Client: The site mixes exposed hydrophobic side chains on its strands with positive charges on its helices, so a binder has to cover one and pair with the other. The target is a RelE/StbE family mRNA interferase toxin from a type II toxin-antitoxin system of the Parcubacteria group, and the binder is a nanobody.

Target: MHILYHKDFKKDYKKAPKKVREQFKERRTLFEQDRAHPLLEDHPLKQNWQGTRSFNINCDWRVVYRLLAEGVVEIVAMGTHHQLYGK

Starting nanobody: QVQLVESGGGLVQAGGSLRLSCAASGSISNIVSMGWYRQAPGKQRELVATIIRSGKKFYADSVKGRFTISRDNAKNTVYLQMNSLKPEDTAVYYCRHDVEEEDVTTEYWGQGTQVTVSS

Modelled complex:
């Protein structure tokens, strides 16, 4: 698997707390090794995020990504459940 | 600073072939991947092919079996061999390099080269 980063994600990442950035790096490694790992809760998104998927960084923070090709993903956003979904 | 220059685009009849080249100027360090994207009028830019540091290659489903990505590390050059071209392949083709940063990567883009496939 190869991971690319959208400029919008890079803006989100810079604003995230240091603890969350470290947790992202750990979950990114897990995602690269086993996208189906239960801790990730990897799943498709709907509505405003149609065509994307999400995995967990922790209990609140999420990564939004899309598949560009077999084995290639682009991470497009990162944020809390509220920031991404308005809840 | 890395600057990317594409060449090899042009007009070709359906079923024909083209070879795109992308040379990087200056010194390049920590390249994680090299790739090709394309954008047709009125469409979003899409991934065509990418080759990563290990040499593993990835292709969009629409080009598998017809396009081959390759590189020449000695010349800091990436290539796209495009065979069995279709009118649907008509687009501006962009070279992209991704360079390792602290936590993520930074992308560099070429100016693009037009590929036009006539029926």
């Amino acid at each position: 698997m190869h991971i690319l980063y959208h400029k919008d994600f890079k803006k989100d990442y810079k604003k995230a707390p240091k603890k969350v950035r470290e947790q992202f790096k750990e979950r990114r490694t897990l995602f690269e090794q086993d996208r189906a790992h239960p801790l990730l809760e990897d799943h498709p998104l709907k509505q405003n995020w149609q065509g994307t998927r999400s995995f967990n960084i922790n209990c609140d923070w999420r990564v939004v990504y899309r598949l560009l090709a077999e084995g290639v993903v682009e991470i497009v956003a990162m944020g809390t459940h509220h920031q991404l979904y308005g809840k | 600073q890395v600057q990317l220059v594409e060449s090899g685009g042009g007009l070709v009849q359906a079923g024909g072939s083209l070879r795109l080249s992308c040379a990087a100027s200056g010194s390049i360090s920590n390249i994680v991947s090299m790739g090709w994207y394309r954008q047709a009028p009125g469409k979003q830019r899409e991934l065509v092919a990418t080759i990563i540091r290990s040499g593993k290659k990835f292709y969009a489903d629409s080009v598998k079996g017809r396009f081959t990505i390759s590189r020449d590390n000695a010349k800091n050059t990436v290539y796209l061999q495009m065979n069995s071209l279709k009118p649907e392949d008509t687009a501006v083709y962009y070279c992209r390099h991704d360079v390792e940063e602290e936590d993520v990567t930074t992308e560099y883009w070429g100016q693009g080269t037009q590929v036009t496939v006539s029926s």

Consultant: Every structure and binding effect I describe is computed, not measured. Numbering is sequential along each chain, with no antibody scheme. Initially, binder CDR1 and CDR2 meet target H2, the framework reaches target L68, E70 and V72, and CDR3 lies against target Y5, K10, Y13, K25 and R28.

Client: Is binding worse or better with S33->F in the nanobody?

Consultant: Much worse, by prediction. In CDR1, S33 packs against target H2 and hydrogen-bonds to it. Phenylalanine adds bulk and removes the hydroxyl, and either may be why no reliable complex emerges.

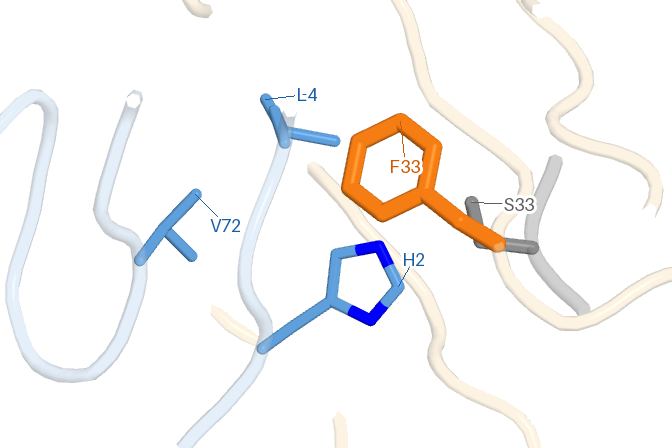
S33->F beside target H2, L4 and V72, with the old side chain gray, the new one orange and target residues blue. The close-ups each come from a single predicted structure, whose polar contacts are dashed; the text follows the consensus of the predictions, so the two can differ.

Client: I'm curious whether R96->P + E107->R holds the target more firmly than the incumbent, our best design so far.

Consultant: No, far less firmly in the model, with no convincing pose. In CDR3, R96 grazes target L4 and Y5, while E107 forms a salt bridge with target K10. Charge reversal could repel that lysine and proline could distort the loop, but their effects are inseparable here.

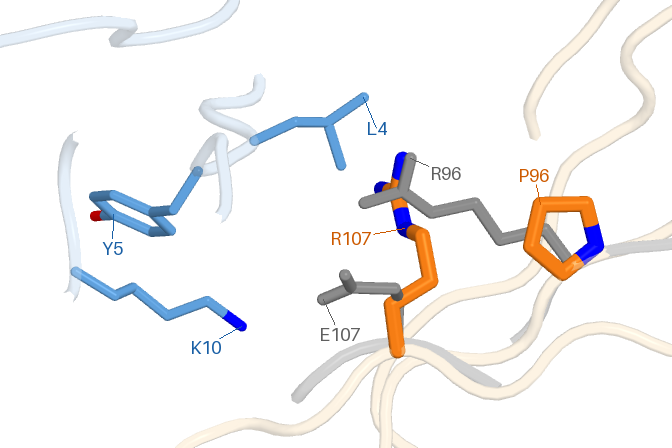
R96->P + E107->R overlaid on the earlier pose, with target L4, Y5 and K10.

Client: Is V104->Q an upgrade?

Consultant: No, it's a large predicted downgrade. V104 in CDR3 packs against target Y5 and K10. This candidate finds no dependable placement, perhaps because a polar amide suits an aromatic ring and a lysine's hydrocarbon stem poorly.

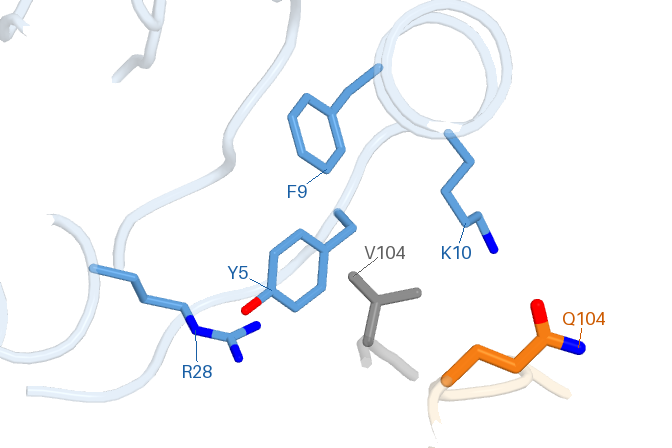
V104->Q overlaid on the earlier pose, with target Y5, F9, K10 and R28.

Client: Is binding worse or better with V104->A?

Consultant: Far worse, as computed, again without a trustworthy pose. Alanine stays nonpolar but probably offers too little surface to cover target Y5 and K10.

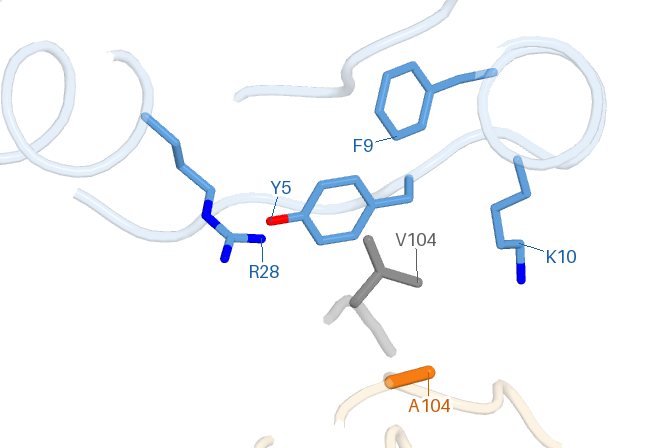
V104->A overlaid on the earlier pose, with target Y5, F9, K10 and R28.

Client: Does D103->E leave the target bound more firmly?

Consultant: No, much less firmly, the prediction says. D103 in CDR3 packs against target Y13 and K25, hydrogen-bonds to Y13 and forms a salt bridge with K25, while its backbone bonds to target R28. Glutamate keeps K25 and R28 but loses Y13 entirely. One extra methylene seems to misplace the carboxylate.

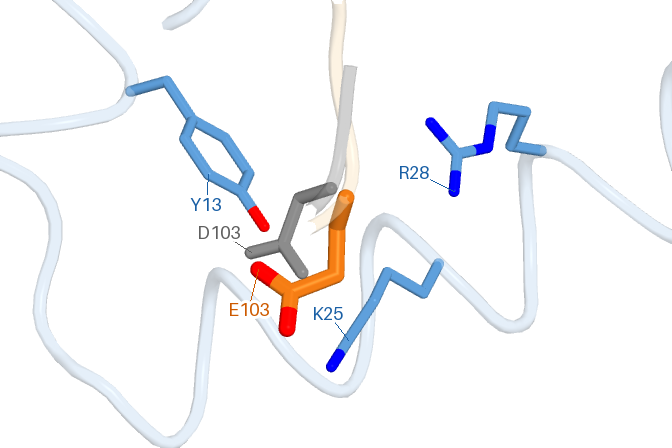
D103->E with target Y13, K25 and R28.

Client: Is D103->L + T105->G an upgrade?

Consultant: No, it's a steep modelled downgrade, and the pose is uncertain. Leucine cannot make aspartate's side-chain bonds. Glycine may loosen CDR3 where the T105 backbone bonds to target K10. Either could contribute.

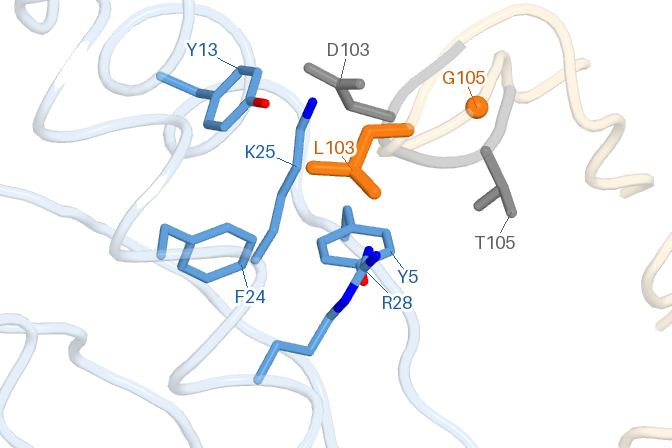
D103->L + T105->G with target Y5, Y13, F24, K25 and R28.

Client: Is binding worse or better with V32->Y?

Consultant: Neither; predicted binding is about unchanged. V32 in CDR1 only brushes target H2, whereas tyrosine packs against it and hydrogen-bonds to the backbone of target I3. Binder R96 also gains packing on target L4 and a salt bridge with target E74. However, binder S33 loses its H2 packing, and binder E107 leaves K10 and sits near the like-charged E74. These shifts may cancel, and V32 stays.

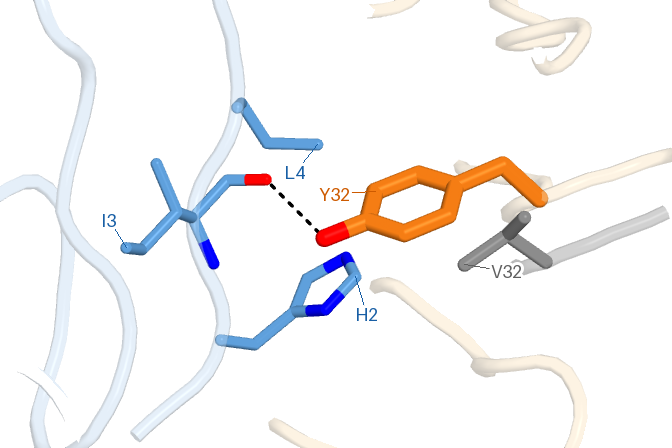
V32->Y with target H2, I3 and L4.

Client: I'd appreciate your view on whether I52->V tightens the hold.

Consultant: No, the expected hold is about as firm. Both side chains pack from CDR2 against target H2, so the extra carbon appears to matter little. The incumbent keeps I52.

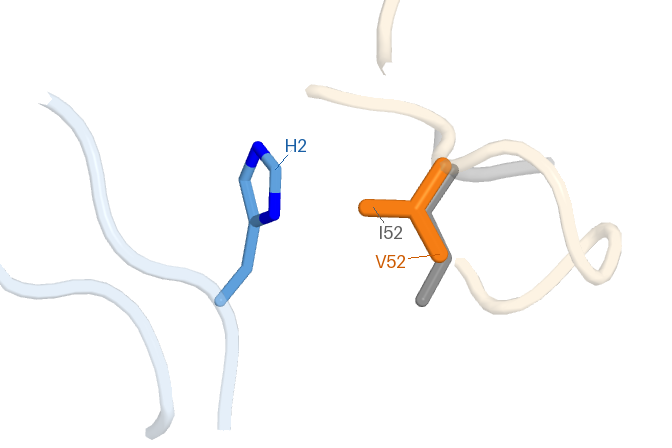
I52->V with target H2.

Client: Is F58->Y + T106->D an upgrade?

Consultant: Yes, it's a predicted upgrade, and this candidate becomes the incumbent. Tyrosine in CDR2 preserves the ring's packing against target H2, G71 and V72. In CDR3, threonine hardly reaches target K10, while aspartate forms a salt bridge with it. That charge pair is a plausible explanation, though neither substitution appears alone.

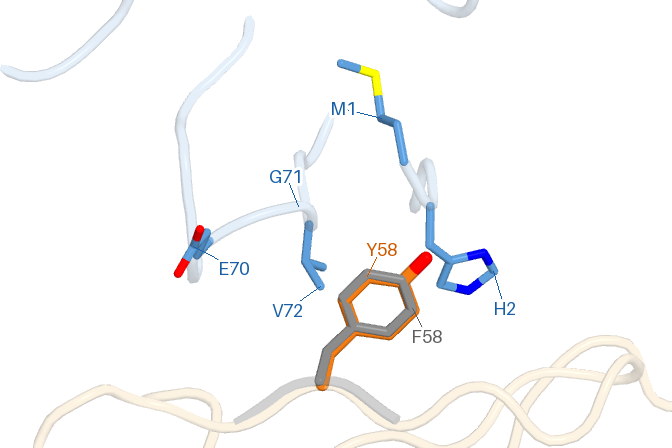
F58->Y with target M1, H2, E70, G71 and V72.

Client: Is binding worse or better with S33->Y + Y58->L?

Consultant: Much worse, according to the model. Y33 packs against target H2 and L4 but lacks serine's hydrogen bond. L58 gives up the ring's packing and merely skims target E70 and V72. Binder R96 gains L4 packing, but binder T105 loses its packing on target Y5 and E107 its K10 salt bridge. The blame could lie with either substitution.

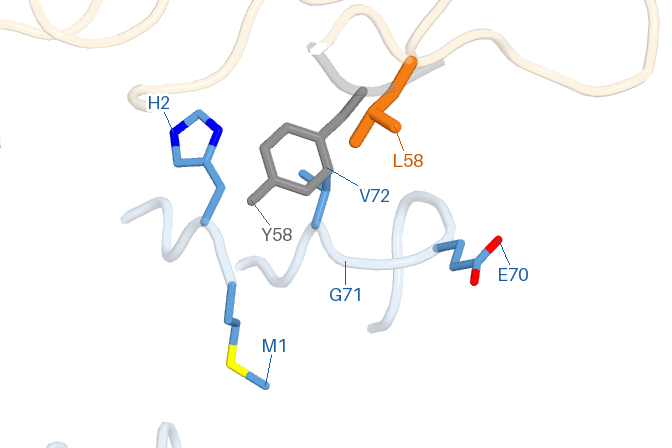
Y58->L with target M1, H2, E70, G71 and V72.

Client: Would Y59->K + D98->W bind more firmly than the incumbent?

Consultant: No, far less firmly by prediction, with no credible complex. Y59 in CDR2 and D98 in CDR3 only graze target A69 and L4, respectively. Such faint contacts don't explain the loss.

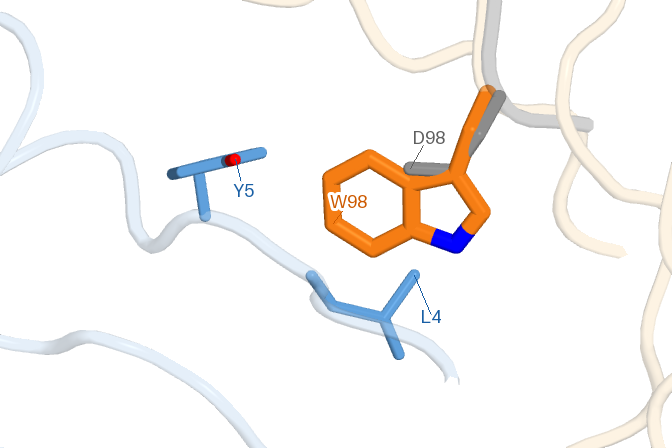
D98->W overlaid on the earlier pose, with target L4 and Y5.

Client: Is D103->Y + V104->I an upgrade?

Consultant: No, it's a major computed downgrade, and the binding geometry is unresolved. Tyrosine removes the charge that pairs with target K25, while isoleucine enlarges the side chain facing target Y5 and K10. The pair says little about isoleucine alone.

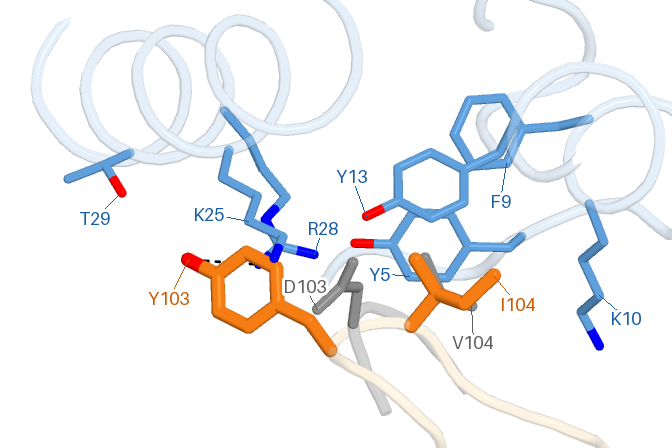
D103->Y + V104->I with target Y5, F9, K10, Y13, K25, R28 and T29.

Client: Is binding worse or better with D106->W?

Consultant: Far worse, as predicted. Tryptophan packs against target K10 but cannot keep the salt bridge. Binder E107 also loses K10 and lies near target E74, which now pairs with binder R96. Packing seems a poor replacement for two acidic partners.

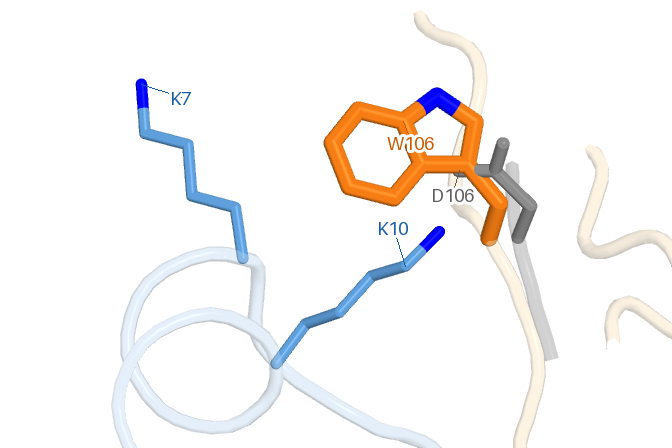
D106->W with target K7 and K10.

Client: I'm curious whether V104->L grips the target more firmly.

Consultant: Yes, more firmly in the model, so it joins Y58 and D106 in the incumbent. Leucine keeps valine's contacts with target Y5 and K10 and also reaches F9 and Y13. It apparently fills an aromatic-lined recess that alanine is too small for and glutamine too polar for.

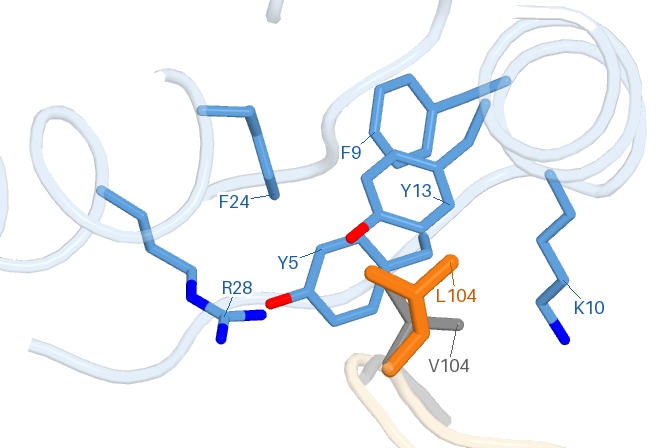
V104->L with target Y5, F9, K10, Y13, F24 and R28.

Client: Is R96->Y an upgrade?

Consultant: No, it's a predicted downgrade. Both residues make only marginal contact with target L4, so the contacts leave this unexplained.

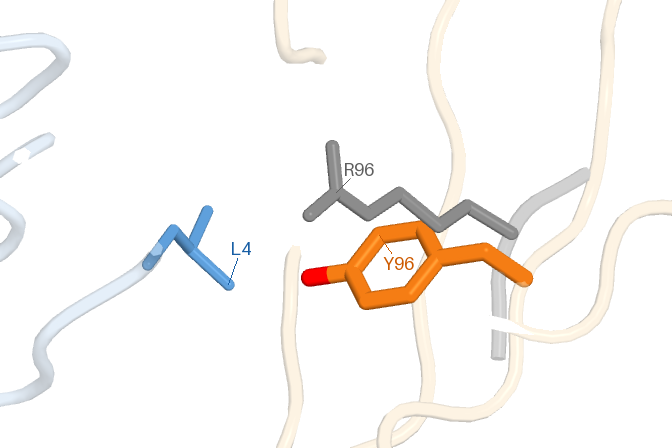
R96->Y with target L4.

Client: Is binding worse or better with D103->Y alone?

Consultant: Much worse, as modelled. Tyrosine retains packing on target K25 and the backbone bond to R28, but loses the salt bridge and all contact with target Y13. Together with the glutamate result, this suggests that both charge and length matter.

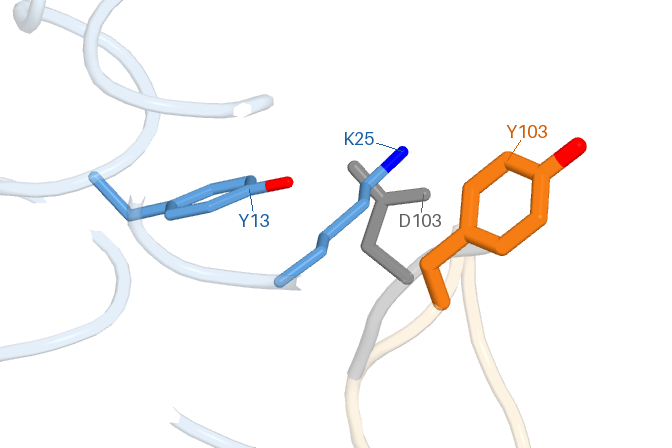
D103->Y with target Y13 and K25.

Client: Does S33->T + Y59->R leave the target bound more firmly?

Consultant: No, much less firmly, by computation. Threonine keeps serine's hydrogen bond and packing with target H2, and arginine, like tyrosine, just brushes target A69. The contacts reveal neither the cause nor which substitution is responsible.

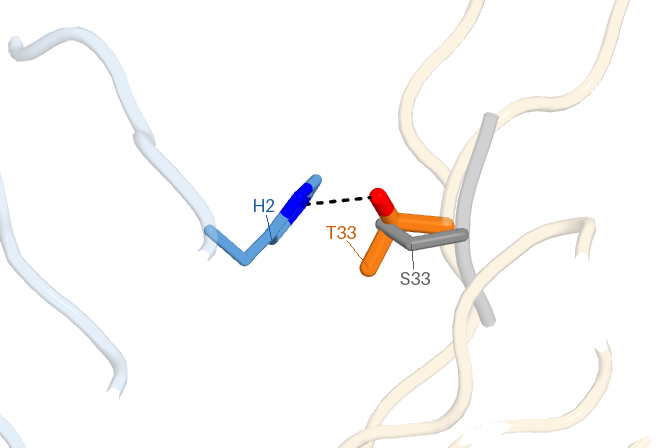
S33->T with target H2.

Client: Which design comes out best overall?

Consultant: The one carrying F58->Y + V104->L + T106->D. It has a confidently modelled interface and is predicted to bind far better than the start. In this complex, Y58 also hydrogen-bonds to the backbone of target M1, though binder D61 sits near the like-charged target E70.

Final nanobody: QVQLVESGGGLVQAGGSLRLSCAASGSISNIVSMGWYRQAPGKQRELVATIIRSGKKYYADSVKGRFTISRDNAKNTVYLQMNSLKPEDTAVYYCRHDVEEEDLTDEYWGQGTQVTVSS

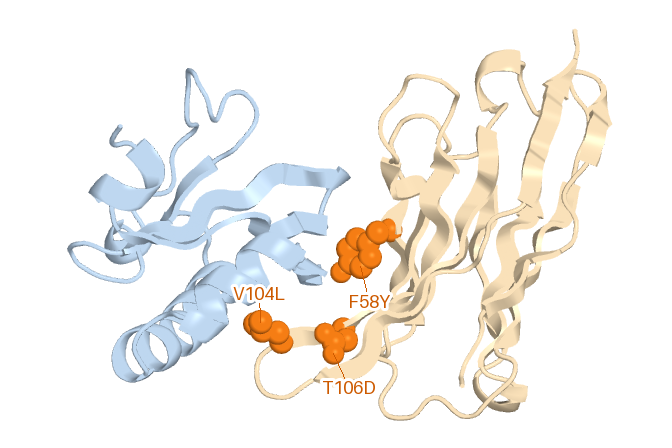
The whole final complex, with the target pale blue, the binder pale orange and side chains that differ from the start as orange spheres.

Client: What does this target want from a binder?

Consultant: In CDR3, the predictions favor aspartate at 103 for target Y13 and K25, leucine at 104 among target Y5, F9, K10 and Y13, and acids at 106 and 107 beside K10. On the strands, they favor serine at binder 33 against target H2 and an aromatic ring at 58 over H2, G71 and V72, although the evidence for 58 comes from paired substitutions. Framework L47 covers target L68 and V72, and K64 pairs with target E70, but neither is varied.

They disfavor lengthening or neutralizing D103, a tiny or polar residue at 104, and bulky aromatics at 33 or 106. Binder positions 32 and 52 tolerate the changes tried. Faint contact is no guarantee of freedom, however: every candidate altering R96, Y59 or D98 is predicted to bind worse.